# Nanobody substitutions at a loop-rich site on a Thermoprotei peptidase A2 protein

A loop valine, followed by an isoleucine and an aspartate, lay at the centre of the modelled site on the target, a peptidase A2 domain-containing protein from Thermoprotei. All structures and effects on binding were computed, and none was measured.

Target sequence: MRLGHGGEFTFKPVKWYVGHVWVEVIVGNLEGTARRSVKALVDTGATLTVLPRWLAEELGIKPHAVSRVETGAGVITMERGRAYVEIAGRGEVVPVLISDVIDKVLVGMTTLEVLELEVDPITGQLKERALMLYTAGVR

Starting nanobody: QLQLVESGGGLVQAGGSMRLSCAASGTLTISAMGWHRQAPGKQRELVAKIVGEYIKYDDSVKGRFTISRDNTKNTVYLQMNSLKVEDTAVYYCAAGTYEFVGLWYWGQGTQVTVSS

Residues were numbered sequentially along each chain, without an antibody numbering scheme. In the starting model, target Val101 lay against binder Ala32 and Trp104, and its backbone hydrogen-bonded to binder Ser31. Target Ile102 and Asp103 met binder Val51 and Tyr98. Each round modified the reference, meaning the best design so far, and was compared with it.

## The CDR3 loop

In round 1, changing binder valine 101 to glycine left predicted binding about the same, and valine was kept. Its packing against target Met78 and Ile102 disappeared, but the backbone hydrogen bond to target Ser99 survived. The pose shifted and traded contacts elsewhere, with binder Tyr98 reaching target Leu106, which may have offset the missing side chain.

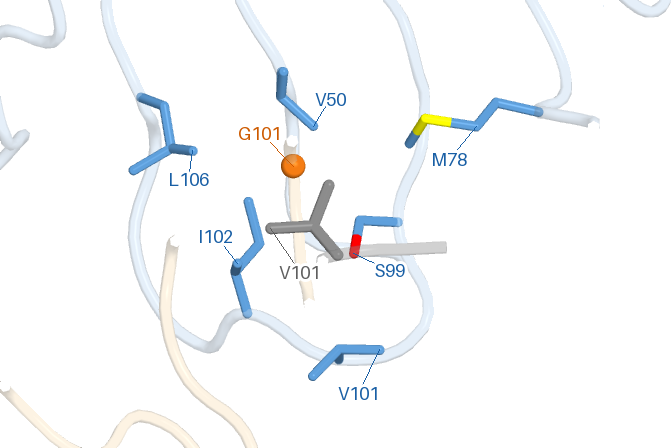
Binder valine 101 to glycine is shown near target Met78, Ser99 and Ile102, with the old side chain gray, the new residue orange and target residues blue. Dashes in these pictures mark polar contacts in a single prediction; the text goes by what most predictions agree on, which may be fewer bonds.

Round 2, binder glycine 102 to lysine, brought a large predicted loss and was discarded. Glycine had only grazed target Ile76, Met78 and Val101, and the variant could not be placed reliably. A long, charged side chain probably suited neither these nonpolar neighbours nor the shape of the binder loop.

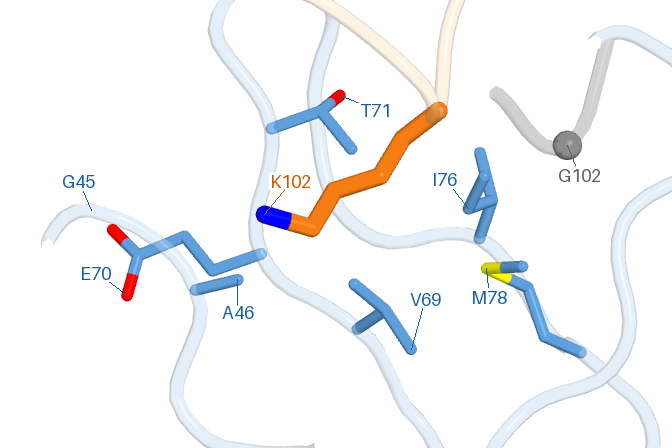
Binder glycine 102 to lysine is shown with target Thr71, Ile76 and Met78.

Binder valine 101 to proline, in round 3, was predicted to improve binding and entered the reference. Proline kept the backbone hydrogen bond to target Ser99 and the contact with Ile102, while exchanging Met78 for Leu106. Nearby, binder Phe100 lost its packing against target Ala73. Since glycine had been tolerated here, the gain plausibly came less from bulk than from a ring that stiffened the loop against a nonpolar surface.

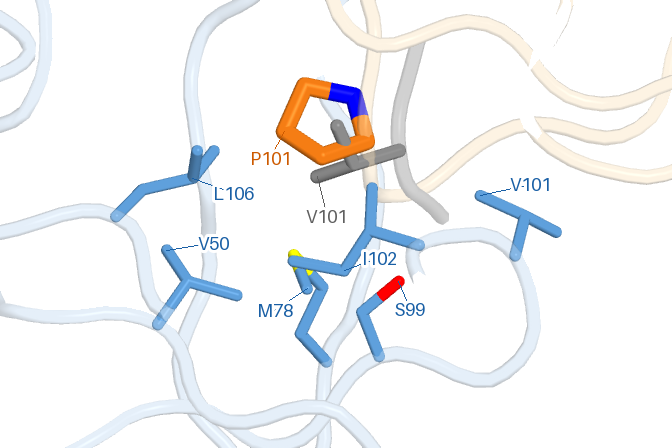
Binder valine 101 to proline is shown with target Met78, Ser99, Ile102 and Leu106.

## CDR1 and the adjoining loops

Round 4 changed binder serine 31 to valine, and predicted binding was weaker, so serine stayed. Serine had hydrogen-bonded to the backbone of target Val101 and rested against Ile102. In a shifted pose, valine touched target Ile102 and Asp103, and binder Tyr98 reached target Leu106. The added packing apparently did not repay the lost hydrogen bond.

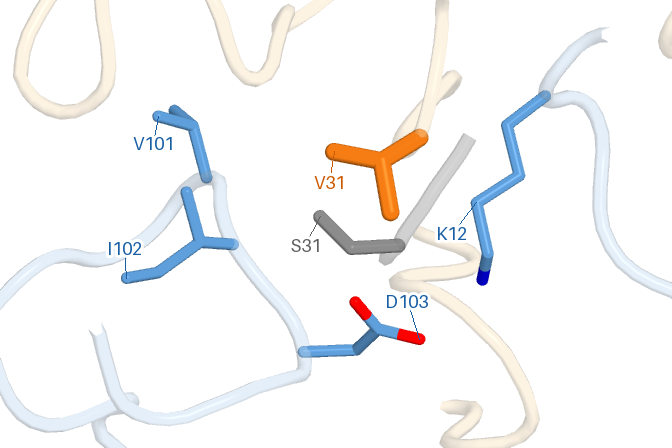
Binder serine 31 to valine is shown with target Val101, Ile102 and Asp103.

Round 5 combined binder threonine 29 to glutamine, lysine 49 to arginine and glycine 96 to leucine, and was far inferior by the score. In the reference, Lys49 of CDR2 had formed a salt bridge with target Asp100 and a hydrogen bond to its backbone. Binder Thr29 had brushed target Pro13 and Tyr17, and Gly96 of CDR3 had brushed target Val101. The variant gave no dependable pose and was dropped, with no single substitution identifiable as the cause.

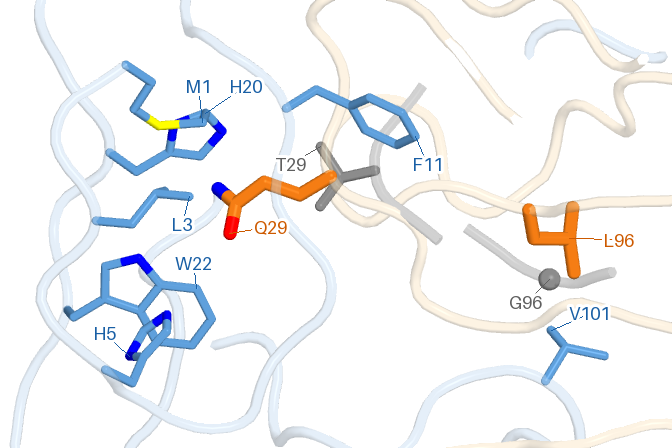
Binder threonine 29 to glutamine and glycine 96 to leucine are shown with target His20, Trp22 and Val101.

In round 6, binder threonine 29 to tryptophan produced a predicted gain and was carried forward. Threonine had made only glancing contact with target Pro13 and Tyr17, whereas tryptophan, in an adjusted pose, lay against target Trp16, His20 and Trp22. Its broad indole ring probably matched an aromatic patch that the short threonine could not cover.

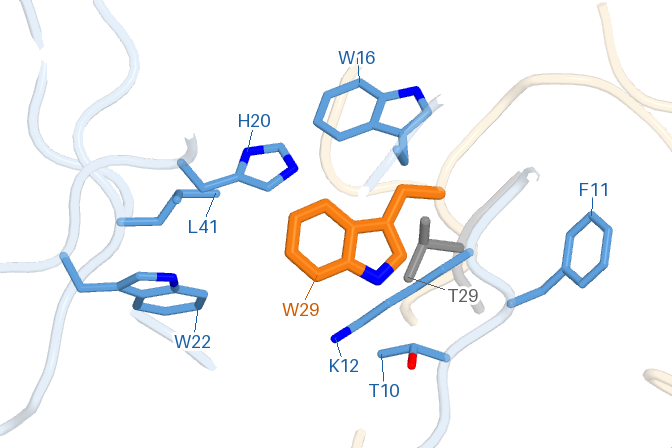
Binder threonine 29 to tryptophan is shown with target Trp16, His20, Trp22 and Leu41.

Round 7, binder tyrosine 54 to leucine in CDR2, was predicted to impair binding severely, and the reference stood. Tyrosine had packed against target Leu3 and the helical Trp54, while the variant had no reliable placement. Leucine removed an aromatic ring but could in principle also pack on such residues, so the contacts did not explain the size of the loss.

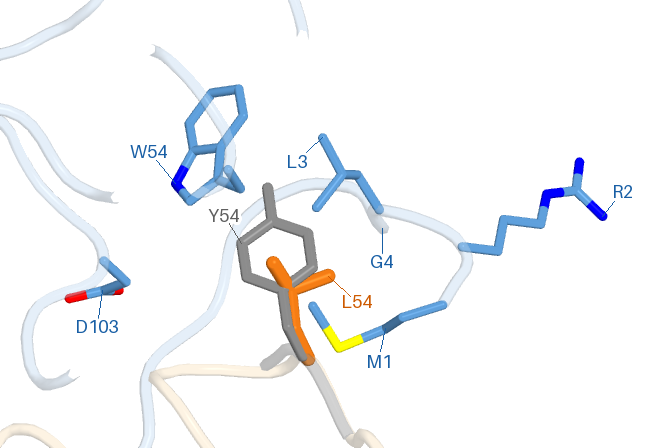
Binder tyrosine 54 to leucine is shown laid onto the earlier design's pose, beside target Leu3 and Trp54.

With binder serine 31 to leucine in round 8, predicted binding was much weaker, and serine was again retained. No trustworthy pose remained to compare with serine's hydrogen bond to target Val101 and contact with Ile102. Together with round 4, this suggested that a small polar residue fitted best so close to the target backbone.

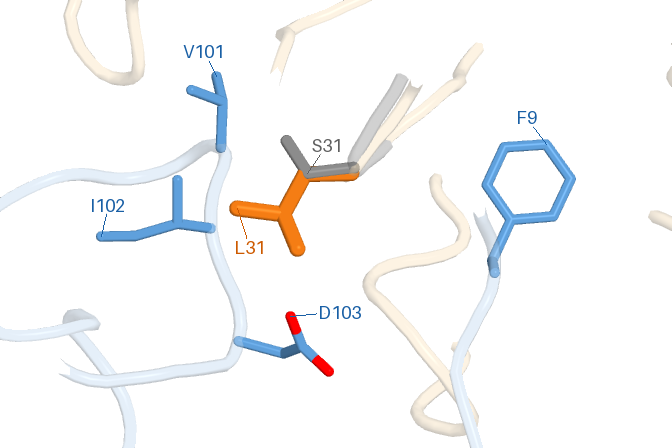
Binder serine 31 to leucine is shown laid onto the earlier design's pose, beside target Val101, Ile102 and Asp103.

## The surface around target Ile76

Round 9 joined binder glycine 26 to tryptophan, proline 101 to phenylalanine and glycine 102 to valine, giving a large predicted loss. Gly26 of CDR1 had made no lasting contact, and binder Gly102 only faint ones. Binder Pro101 had nestled against target Val50, Ile102 and Leu106 while hydrogen-bonding to Ser99. The variant could not be positioned with confidence and was set aside. A distorted CDR3 was a plausible cause, although the three effects could not be separated.

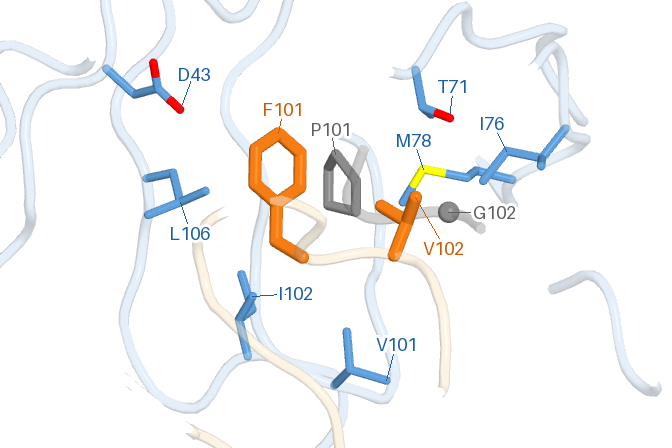
Binder proline 101 to phenylalanine and glycine 102 to valine are shown with target Ile76, Met78, Ile102 and Leu106.

Binder glycine 102 to tryptophan, in round 10, was inferior by the score and was not adopted. Glycine's faint contacts gave way to packing against target Thr71, Ile76 and Met78, but the pose moved and binder Val51 lost target Val101. As lysine had also fared poorly, the loop may have depended on glycine's small size or backbone freedom more than it profited from new contacts.

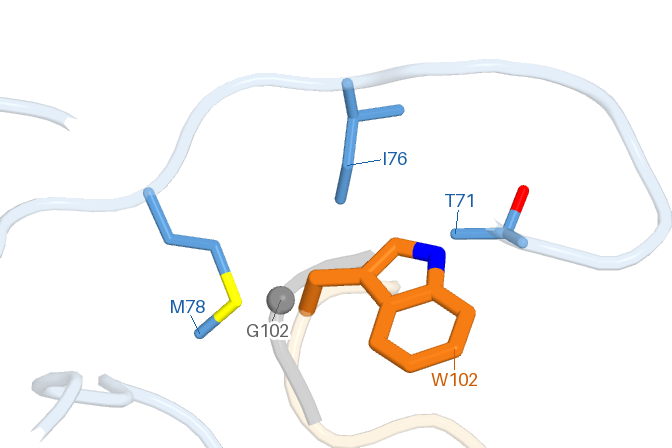
Binder glycine 102 to tryptophan is shown with target Thr71, Ile76 and Met78.

Round 11 changed binder leucine 103 to glycine with no appreciable predicted effect, and leucine remained. It had only skimmed target Ala73, Ile76 and Val101, and glycine still skimmed Val101 after a shift in pose. The side chain therefore seemed to contribute little.

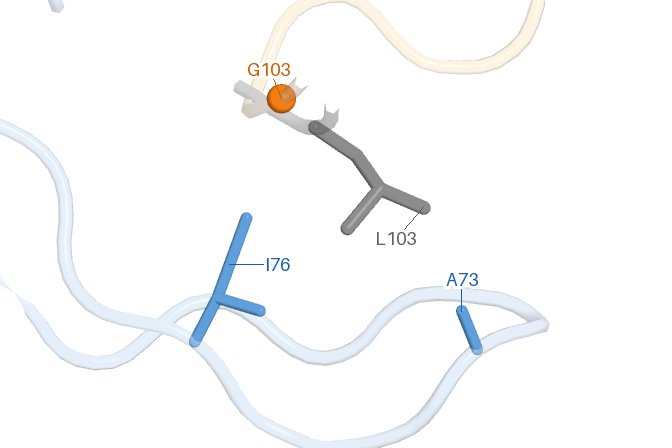
Binder leucine 103 to glycine is shown with target Ala73 and Ile76.

## Aromatic positions of CDR2 and CDR3

In round 12, binder tyrosine 54 to tryptophan was about equal by the score and was not kept. Tyrosine's packing against target Leu3 and Trp54 was lost, and the new side chain found no stable partner. That packing thus appeared dispensable, which left the loss in round 7 unexplained.

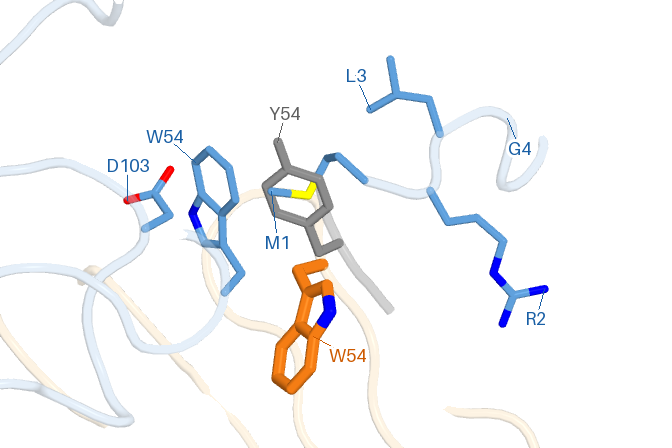
Binder tyrosine 54 to tryptophan is shown with target Leu3 and Trp54.

After binder tryptophan 104 to methionine in round 13, predicted binding was essentially unchanged, so tryptophan stayed. Packing against target Val101 faded to a light touch as the pose shifted, suggesting that a large ring was not essential here.

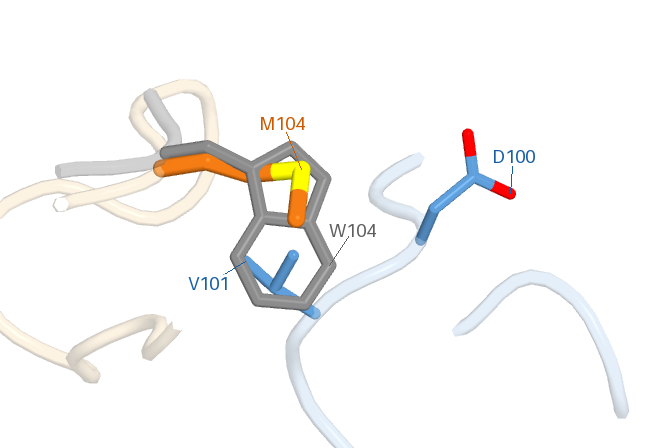
Binder tryptophan 104 to methionine is shown with target Asp100 and Val101.

Round 14, binder phenylalanine 100 to tyrosine, gave neither a clear predicted gain nor a loss, and the reference was retained. Phenylalanine had rested on target Thr71, whereas tyrosine, in a shifted pose, only grazed target Thr71, Gly72 and Val101. Close packing at this position seemed to matter little.

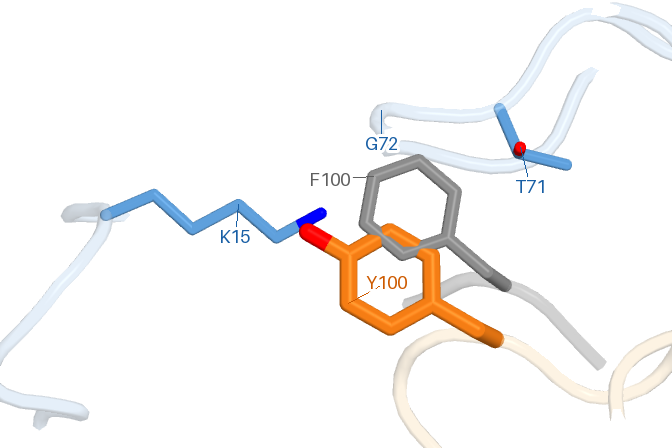
Binder phenylalanine 100 to tyrosine is shown with target Lys15, Thr71 and Gly72.

Round 15 combined binder methionine 33 to phenylalanine, tyrosine 54 to leucine and phenylalanine 100 to asparagine; predicted binding was stronger, and all three were kept. Position 33 of CDR1 made no persistent target contact before or after. Binder Leu54 retained target Trp54 but not Leu3, and binder Asn100 replaced packing on target Thr71 with light contacts to Thr71, Gly72 and Val101. The pose shifted, and binder Lys49 lost its hydrogen bond to the backbone of target Asp100.

These contacts did not explain the gain, and no one substitution could be credited. Leu54 alone had caused a large predicted loss, so its effect evidently depended on the accompanying changes.

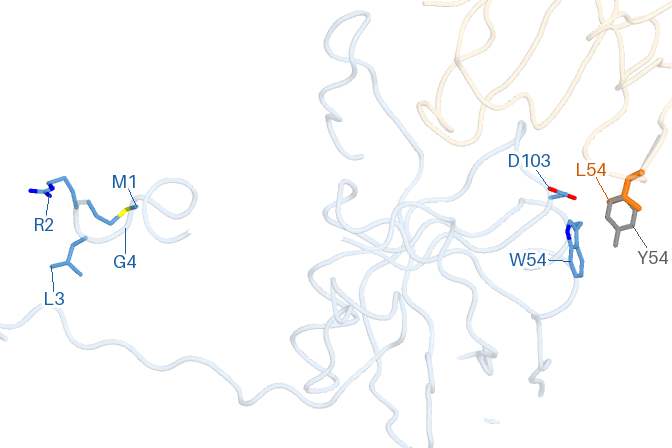
Binder tyrosine 54 to leucine is shown with target Leu3, Trp54 and Asp103.

## The assembled interface

The design from round 15 was the best overall and far superior to the start by the score. It carried Trp29, Phe33, Leu54, Asn100 and Pro101, and its interface was predicted with confidence.

Final nanobody: QLQLVESGGGLVQAGGSMRLSCAASGTLWISAFGWHRQAPGKQRELVAKIVGELIKYDDSVKGRFTISRDNTKNTVYLQMNSLKVEDTAVYYCAAGTYENPGLWYWGQGTQVTVSS

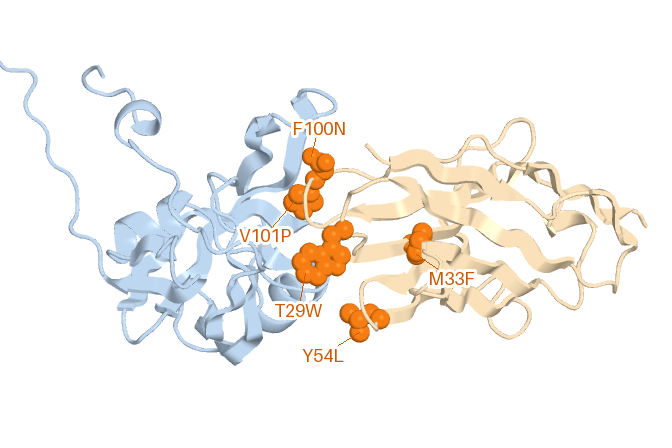
The whole final complex is shown with the target pale blue, the binder pale orange and the side chains that differ from the start as orange spheres.

The predictions favored a binder that surrounded the target loop from Ser99 to Asp103. At binder position 31 they preferred a small polar serine, hydrogen-bonded to the backbone of target Val101. At binder position 101 they preferred proline, which bonded through its backbone to target Ser99 and packed against Val50, Ile102 and Leu106, with glycine following it in the binder. A large aromatic residue at binder position 29 extended the interface, finally to target His20, Trp22 and Leu41. Binder Ala32, Val51 and Tyr98 also lined the central loop, the last hydrogen-bonding to target Asp103, but these were never varied.

Binder positions 100, 103 and 104 tolerated the replacements tried, while position 54 depended on context. The predictions disfavored larger nonpolar residues at binder position 31, lysine or tryptophan in place of Gly102, and leucine at position 54 on its own.